# Substitutions in a minibinder against 2-amino-4-hydroxy-6-hydroxymethyldihydropteridine diphosphokinase

The target is 2-amino-4-hydroxy-6-hydroxymethyldihydropteridine diphosphokinase from Corynebacterium.

Target sequence: MKAVLSIGSNMDDRYALLRSAYEEFLPDLVAASSIYATPPWGVEDQDEFLNAVLIVDVDETPMELLKRGQALEQAAERKRIRRWGPRTLDVDIVCIEGVTSDDPVLTLPHPYAHERNFVLVPWLEADPDATLDGRPLSELITGTFPIVGTL

Starting minibinder sequence: SRKRQEEIADKFSIMVLRLFAEAISKAKISKEDIEEQKEKIKELREALEGVIDDPEELNKVMEEFAKKAEERIKSKGVNVKIDVSKLQ

The predicted pose of the binder on its target:
Amino acid sequence: MKAVLSIGSNMDDRYALLRSAYEEFLPDLVAASSIYATPPWGVEDQDEFLNAVLIVDVDETPMELLKRGQALEQAAERKRIRRWGPRTLDVDIVCIEGVTSDDPVLTLPHPYAHERNFVLVPWLEADPDATLDGRPLSELITGTFPIVGTL
Amino acid sequence: SRKRQEEIADKFSIMVLRLFAEAISKAKISKEDIEEQKEKIKELREALEGVIDDPEELNKVMEEFAKKAEERIKSKGVNVKIDVSKLQ
């Protein structure tokens, strides 16, 4: 089962949290994007958001894959007890090849991916031939993508 | 500072993981090779932790590991380079 994952972090240990996601999915990775830094939304003194895309091929159900991503998010939450401030690792399933779902627990394709440059730009790097709902990603990317750095 | 060095170490680990992912994808490496890559990641984390408070030793560990990782992946037909100086 081929799936596209979007990972993101906007808290102090952002690179450590993203590293944990890369490590978790390493055995299943087909491709991985660079890490993209984007400006924080609406707050000038906030750290930059970090985003990446992982393309995986797993022998799992969509719900099993969702729970695997949620386990990473939960592990990131437990580490906050040892340090001050909120920590967030987001692991979203963007789409699964050949699968659609209207289930509110797991809507596929992700209902907002089509308008999120911080998903689409890393995804295009990882797979230049990718489509979302039959549309090339280059057609969905709008305006200037605010990239302040990449790894 | 220690926090800065931890960030550098995490960035380096991600660069290595991406290089290994490219090898899995392009070279169609065996399940045994994948398990070896996982063991190398564990070894790297231990080595980085052991020198995290010493910036010179941290850079040396990263450069030595990068060279070995590049050579291993190149032997599998994937030509990729890790630039440790990019982490500064």

All structures and binding outcomes described here are computational estimates, and none has been measured.

## Trial 1: Lys3Arg and Ser25Arg

Lys3Arg and Ser25Arg, both in the binder's first helix, greatly reduce predicted binding relative to the starting design, which remains the parent. Binder Lys3 only grazes target Asp12, whereas Ser25 rests against target Val30 and hydrogen-bonds to its backbone. The variant cannot be placed reliably on the target, so what either arginine does there is unknown.

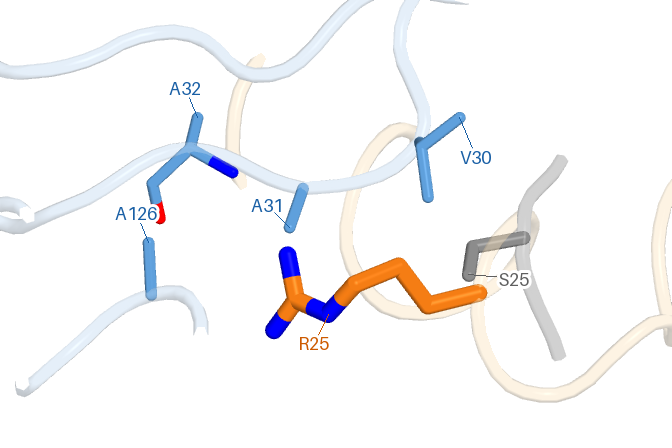
Ser25Arg overlaid on the parent's pose, with the old side chain gray, the new one orange and target Val30, Ala31, Ala32 and Ala126 blue. These views use one predicted model apiece and draw its polar contacts as dashes; the text follows the consensus of the predictions, so the two can differ.

## Trial 2: Phe20Met, Ala21Trp and Arg45His

With Phe20Met, Ala21Trp and Arg45His, the design is expected to be a much weaker binder. In the parent, Phe20 and Ala21 of helix 1 lie against target Leu26 and Leu29 respectively, while Arg45 of helix 2 sits near the like-charged target Arg19. Tryptophan may be too large for the space that alanine occupies, but there is no dependable model of the complex to confirm this.

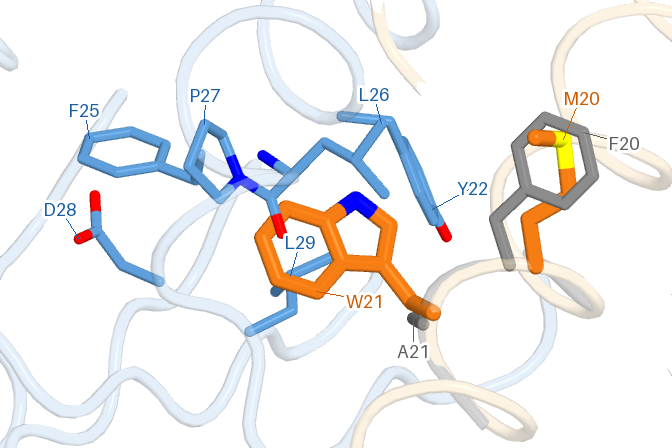
Ala21Trp and Phe20Met overlaid on the parent's pose, near target Tyr22, Leu26 and Leu29.

## Trial 3: Ser25Arg, Ile29Val and Arg72Trp

The predicted effect of Ser25Arg, Ile29Val and Arg72Trp is negative. Binder Arg25 loses the serine's hydrogen bond and only brushes target Val30, although binder Arg18 gains packing and a backbone hydrogen bond with target Ala32. Binder positions 29, in a loop, and 72, in helix 3, have no persistent target contact before or after. The looser hold on Val30 could explain the decline, as could an indirect effect on the binder's fold.

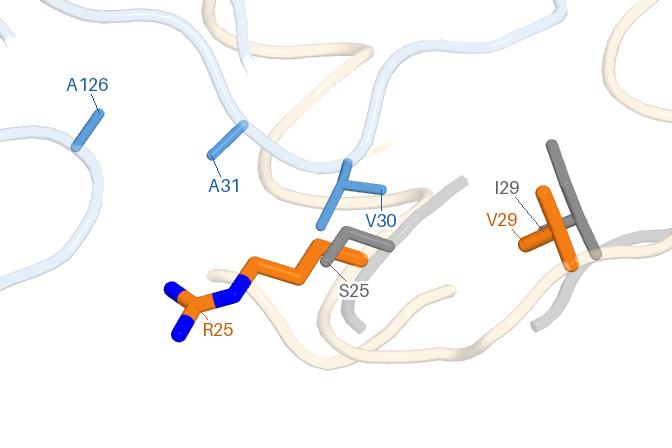
Ser25Arg and Ile29Val, shown with target Val30, Ala31 and Ala126.

## Trial 4: Lys11Ile, Arg18Lys and Gly50Glu

Predicted binding is sharply reduced by Lys11Ile, Arg18Lys and Gly50Glu. The parent's Lys11 touches target Tyr15 and Leu151, while its Gly50, in helix 2, has no regular partner on the target. Binder Arg18, in helix 1, packs against target Tyr22, Ser33 and Ser34, hydrogen-bonds to both serines and forms a salt bridge with Glu125. Lysine keeps the charge but lacks the branched guanidinium group that reaches several partners at once. That is a plausible cost, though the variant yields no trustworthy pose.

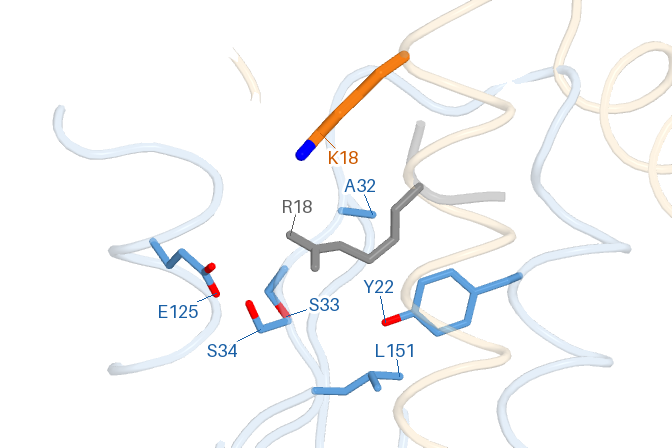
Arg18Lys overlaid on the parent's pose, among target Tyr22, Ser33, Ser34 and Glu125.

## Trial 5: Ser13Thr and Ser25Arg

Pairing Ser13Thr with Ser25Arg has a strongly negative predicted effect. In the parent's first helix, Ser13 lies against target Arg19 and Ser25 engages target Val30. Threonine branches close to the backbone, which may suit a tight helical site poorly. The variant's placement is uncertain, however, and the loss cannot be assigned to either substitution.

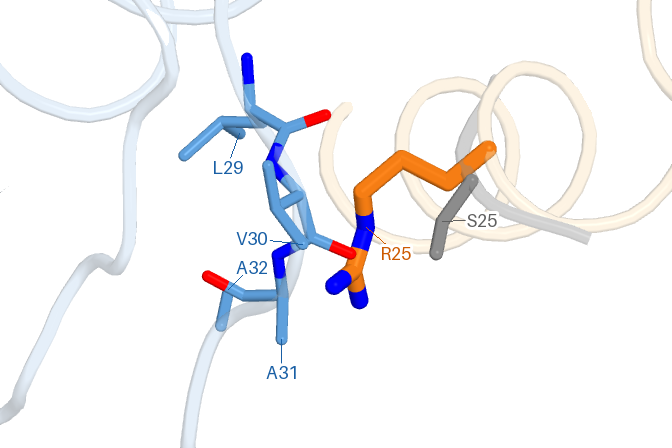
Ser25Arg overlaid on the parent's pose, beside target Leu29, Val30, Ala31 and Ala32.

## Trial 6: Ser13Lys and Leu87Trp

Ser13Lys with Leu87Trp is expected to give a far weaker binder, and no convincing complex emerges. Lysine at binder position 13 would put a long, positive side chain beside target Arg19, where crowding or repulsion is plausible. Binder Leu87, in a loop, makes only glancing contact with target Leu151, but a bulky tryptophan there could also contribute.

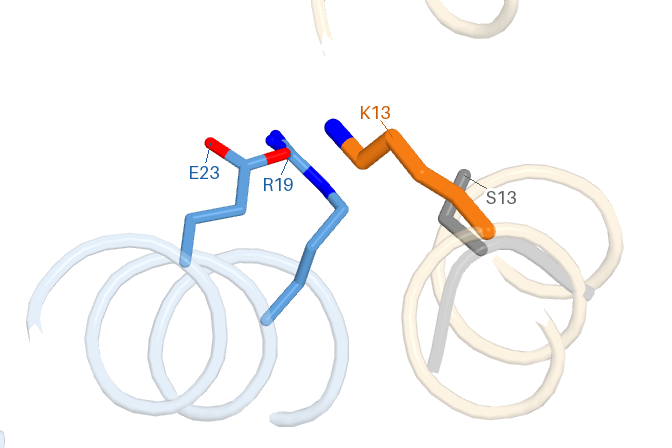
Ser13Lys overlaid on the parent's pose, near target Arg19 and Glu23.

## Trial 7: Asp10Glu and Ile41Val

Asp10Glu and Ile41Val reduce predicted binding. In helix 1, binder Glu10 preserves the aspartate's packing against target Tyr15 and Ala16 and its salt bridge to Arg19, and it now packs against Arg19 too. In helix 2, the shorter Val41 scarcely reaches target Glu23, on which isoleucine rests. Binder Ile24 and Ser25 also lose their packing against target Leu26 and Val30, suggesting that even conservative substitutions can shift how the first helix sits.

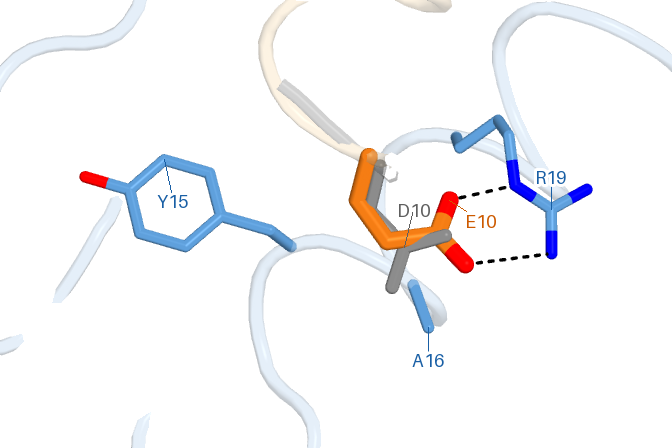
Asp10Glu, shown with target Tyr15, Ala16 and Arg19.

## Trial 8: Lys3Arg, Ile24Gln and Ser25Arg

The design carrying Lys3Arg, Ile24Gln and Ser25Arg is expected to be a stronger binder and becomes the parent. Where binder Ile24 simply leans on target Leu26, Gln24 hydrogen-bonds to the backbone of target Leu26 and Leu29. Binder Arg3 forms a salt bridge with target Asp13, and Arg25 packs against target Val30 without the serine's hydrogen bond.

This variant differs from that of trial 1 only by Ile24Gln, so glutamine makes the difference when both arginines are present. Its amide probably anchors this end of the helix by pairing with backbone groups left available where a target helix gives way to a loop.

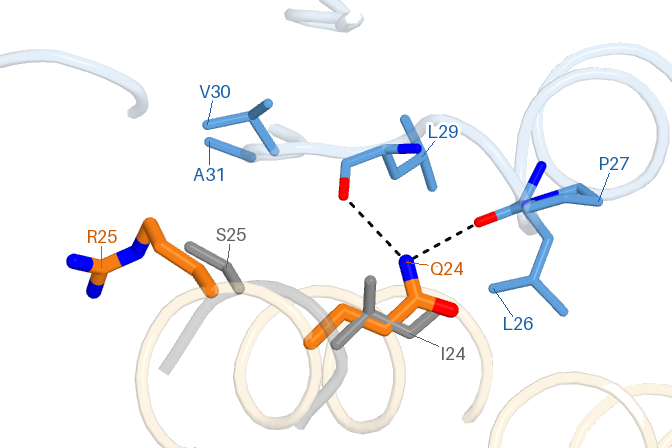
Ile24Gln and Ser25Arg, shown with target Leu26, Pro27, Leu29 and Val30.

## Trial 9: Leu17Val, Arg18Leu and Arg25Phe

Against the new parent, Leu17Val, Arg18Leu and Arg25Phe greatly reduce predicted binding. Binder Leu17 spans target Tyr22, Glu23 and Leu26, a reach that valine may lack. Leucine at binder position 18 cannot reproduce the arginine's hydrogen bonds to target Ala32, Ser33 and Ser34 or its salt bridge to Glu125. Phenylalanine, meanwhile, replaces a flexible chain beside target Val30 with a rigid ring. Without a reliable pose, each remains a possible cause.

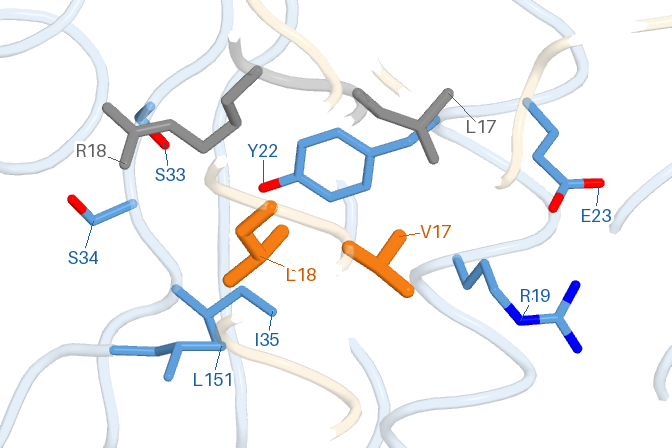
Arg18Leu and Leu17Val overlaid on the parent's pose, near target Tyr22, Glu23, Ser33 and Ser34.

## Trial 10: Ile14Trp and Arg18Ile

For Ile14Trp and Arg18Ile, the predicted effect is strongly negative. The parent's Ile14, in helix 1, nestles among target Leu18, Arg19, Tyr22 and Ile35, a largely hydrophobic site that tryptophan may overfill. Isoleucine at binder position 18 also removes the group responsible for the arginine's polar contacts. How the variant would sit on the target is unresolved.

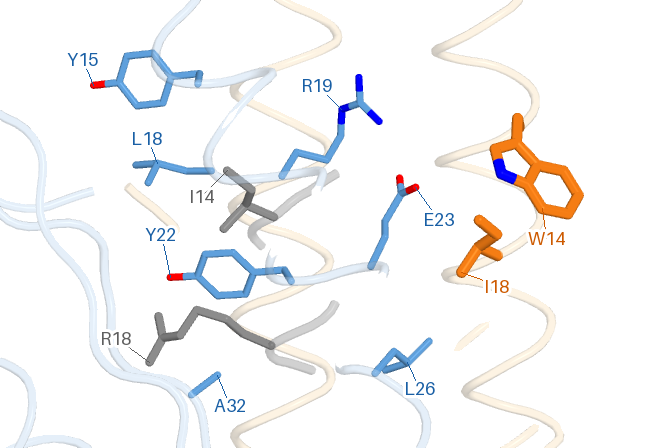
Ile14Trp and Arg18Ile overlaid on the parent's pose, near target Leu18, Arg19, Tyr22 and Ala32.

## Trial 11: Arg3Glu, Ile41Met and Arg45Lys

A weaker binder is expected from Arg3Glu, Ile41Met and Arg45Lys. Reversing the charge at binder position 3 removes the salt bridge to target Asp13, and binder Met41 fails to keep the isoleucine's contact with target Glu23. Binder Lys45 still holds a positive charge near target Arg19 but loses the arginine's packing there. Elsewhere, binder Leu17 parts from target Glu23 and Gln24 loses its hydrogen bond to target Leu26, so the cost may be spread over several sites.

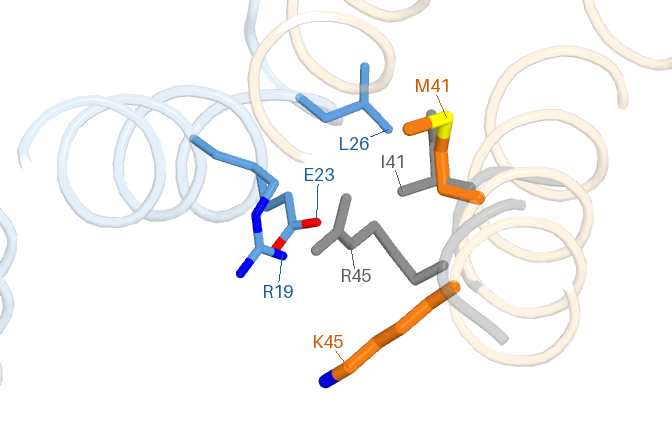
Arg45Lys and Ile41Met, shown with target Arg19, Glu23 and Leu26.

## Trial 12: Arg3Lys, Arg18Lys and Gln24Gly

Predicted binding is reduced with Arg3Lys, Arg18Lys and Gln24Gly. Binder Lys18 packs against target Tyr22 and Ala32 and keeps the hydrogen bond to the Ser33 backbone, but it loses those to Ala32 and Ser34, along with the Glu125 salt bridge. Binder Lys3 does not sustain the pairing with target Asp13, and Gly24 has no side chain to reach the target backbone. Positive charge alone thus seems insufficient to reproduce either arginine's contacts, although losing glutamine could itself explain the outcome.

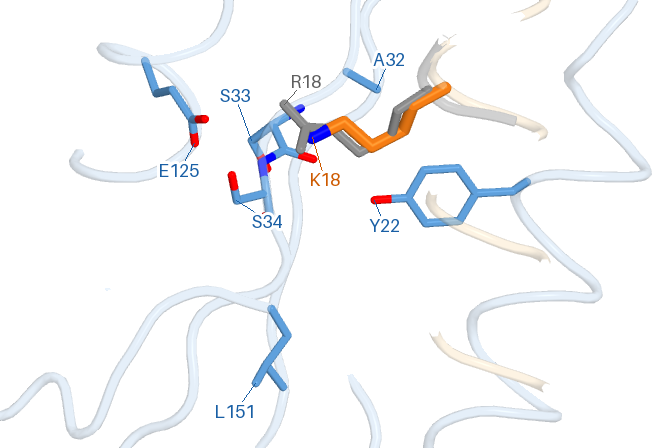
Arg18Lys, shown with target Tyr22, Ala32, Ser33, Ser34 and Glu125.

## Trial 13: Lys11Ile and Lys86Pro

Lys11Ile and Lys86Pro improve predicted binding, and both are carried forward in a new parent. Binder Ile11 keeps the lysine's contact with target Tyr15 but not that with Leu151, while binder Arg18 gains packing against target Ala32. Position 86, in a binder loop, makes no lasting target contact with either side chain. Isoleucine may offer the tyrosine ring a better nonpolar partner, and proline may stiffen the loop, but the contacts do not clearly explain the gain or show which substitution supplies it.

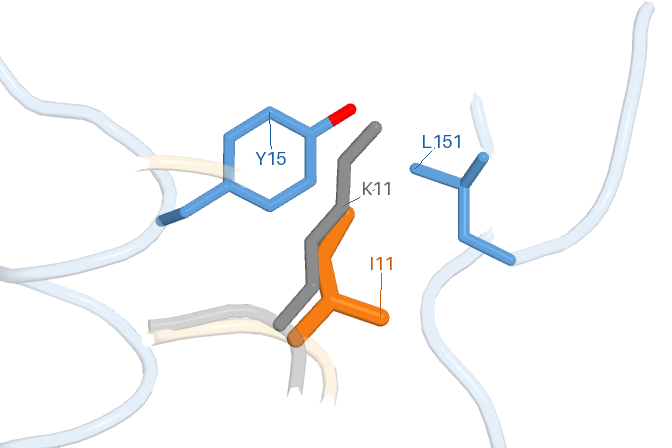
Lys11Ile, shown with target Tyr15 and Leu151.

## Trial 14: Ile14Val and Arg18Gln

With Ile14Val and Arg18Gln, the design is expected to bind much more weakly than the new parent. Valine would leave less side chain to fill the site between target Leu18, Arg19, Tyr22 and Ile35. Glutamine can hydrogen-bond, but it is shorter than arginine and cannot form a salt bridge with target Glu125. Both explanations are tentative, since the complex is poorly defined.

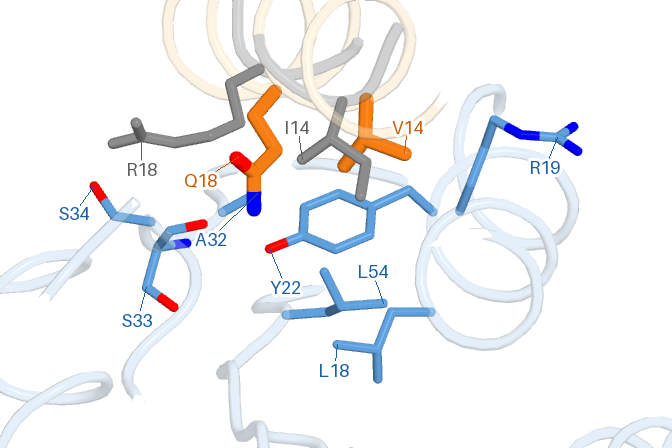
Arg18Gln and Ile14Val overlaid on the parent's pose, near target Leu18, Tyr22, Ser33 and Ser34.

## Trial 15: Glu7Leu, Ser13Trp and Ile34Met

Glu7Leu, Ser13Trp and Ile34Met have a large negative predicted effect and leave the binder without a credible placement. In the parent, Glu7 of helix 1 touches target Tyr15, Ser13 touches target Arg19, and Ile34 of helix 2 touches target Pro27. Threonine, lysine and tryptophan at binder position 13 all accompany large losses, which suggests limited room there, although none is tested alone.

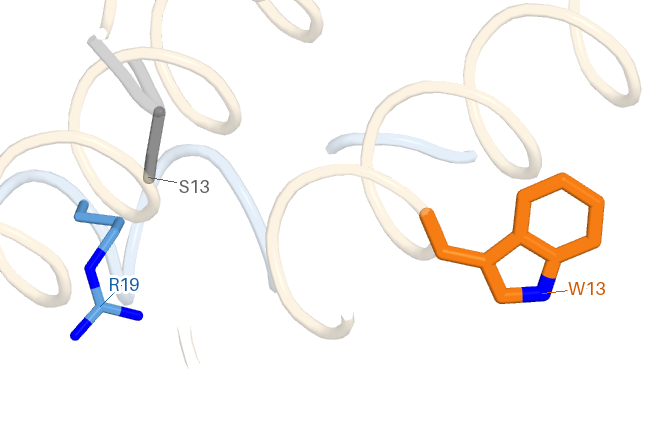
Ser13Trp overlaid on the parent's pose, beside target Arg19.

## Trial 16: Ala21Asp, Arg25Leu and Lys38Met

Predicted binding falls steeply with Ala21Asp, Arg25Leu and Lys38Met. Aspartate at binder position 21 would press a charge against target Leu29, at a site that may favor a small, nonpolar residue. In this parent, Arg25 both packs against target Val30 and hydrogen-bonds to its backbone, a bond that a leucine side chain cannot make. Binder Lys38, in helix 2, only skims target Leu26 and Pro27. The variant's own contacts cannot be established.

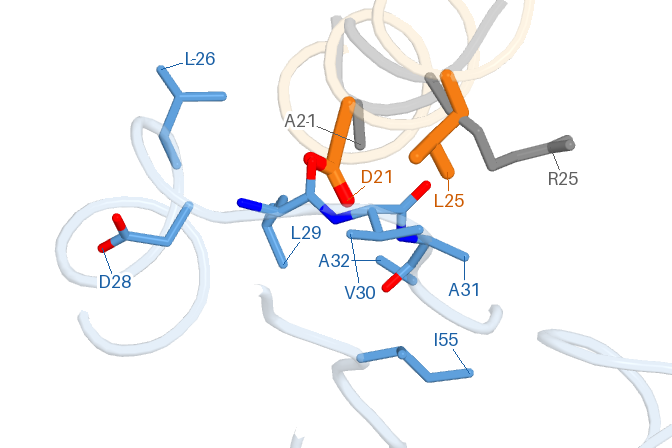
Arg25Leu and Ala21Asp overlaid on the parent's pose, near target Leu26, Leu29 and Val30.

## Trial 17: Ile14Phe and Arg45Leu

The predicted effect of Ile14Phe and Arg45Leu is strongly negative, with no reliable bound arrangement. Leucine at binder position 45 removes a like charge near target Arg19, but it also replaces a side chain that packs there. Phenylalanine at binder position 14 joins tryptophan and valine in accompanying a large loss, hinting that the site by target Leu18 and Ile35 selects for shape as well as hydrophobicity.

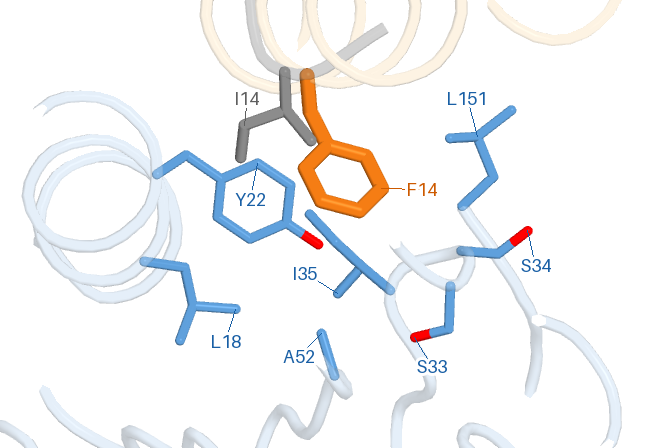
Ile14Phe, shown with target Leu18, Tyr22, Ile35 and Leu151.

## Trial 18: Leu17Ile and Phe20Asn

Leu17Ile and Phe20Asn are expected to produce a much weaker binder. The parent's Leu17 and Phe20 both cover target Leu26, and Leu17 also meets target Tyr22 and Glu23. Isoleucine moves the branch point toward the backbone, while asparagine replaces a broad nonpolar ring with a small amide. Poorer hydrophobic packing is a reasonable inference, though the modelled complex is too uncertain to show it.

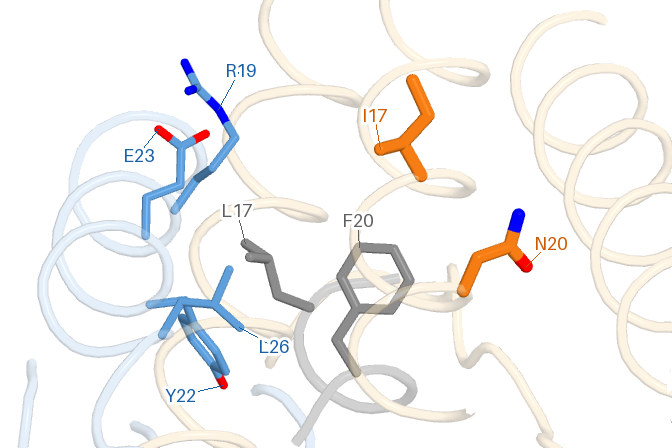
Leu17Ile and Phe20Asn overlaid on the parent's pose, near target Tyr22, Glu23 and Leu26.

## The resulting design and what the target favors

The best design is that of trial 13, which carries Lys3Arg, Lys11Ile, Ile24Gln, Ser25Arg and Lys86Pro. It is expected to be a much stronger binder than the starting design, and its interface is modelled with confidence.

Final sequence: SRRRQEEIADIFSIMVLRLFAEAQRKAKISKEDIEEQKEKIKELREALEGVIDDPEELNKVMEEFAKKAEERIKSKGVNVKIDVSPLQ

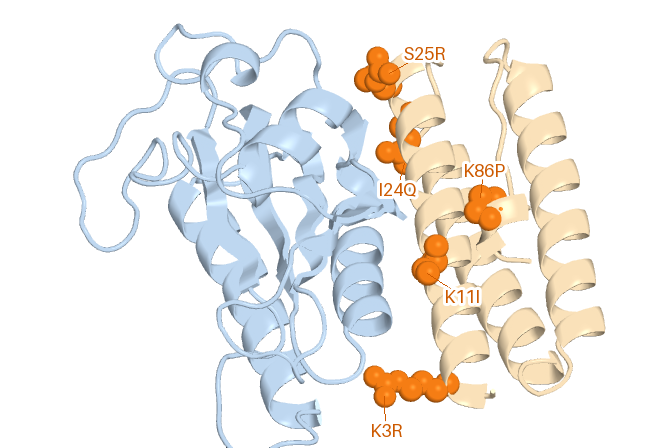
The whole final complex, with the target pale blue, the binder pale orange and the side chains that differ from the start as orange spheres.

The predictions favor an interface carried by the binder's first helix. Its nonpolar center consists of Ile14 between target Leu18, Tyr22 and Ile35, Leu17 and Phe20 over target Leu26, and a small Ala21 against target Leu29. Two polar side chains appear to anchor it: binder Arg18 engages target Ala32, Ser33, Ser34 and Glu125, and binder Gln24, the best-supported gain, bonds to the backbone of target Leu26 and Leu29.

Around this center, the favored design places an acidic Asp10 and a small Ser13 by target Arg19, Glu7 and Ile11 on target Tyr15, and Arg25 on target Val30. Binder Arg3 finds an acidic target partner, Asp13 in trial 8 but Asp47 in the final model, so its exact pairing is uncertain. From the second helix, Ile34 and Ile41 add packing against target Pro27 and Glu23.

The predictions disfavor replacing binder Arg18, even with lysine, enlarging positions 13 or 21, and reshaping the nonpolar side chains at 14, 17, 20 or 41. Because these substitutions are all tested in combination, the cautions rest on patterns across trials and are less certain for any single residue.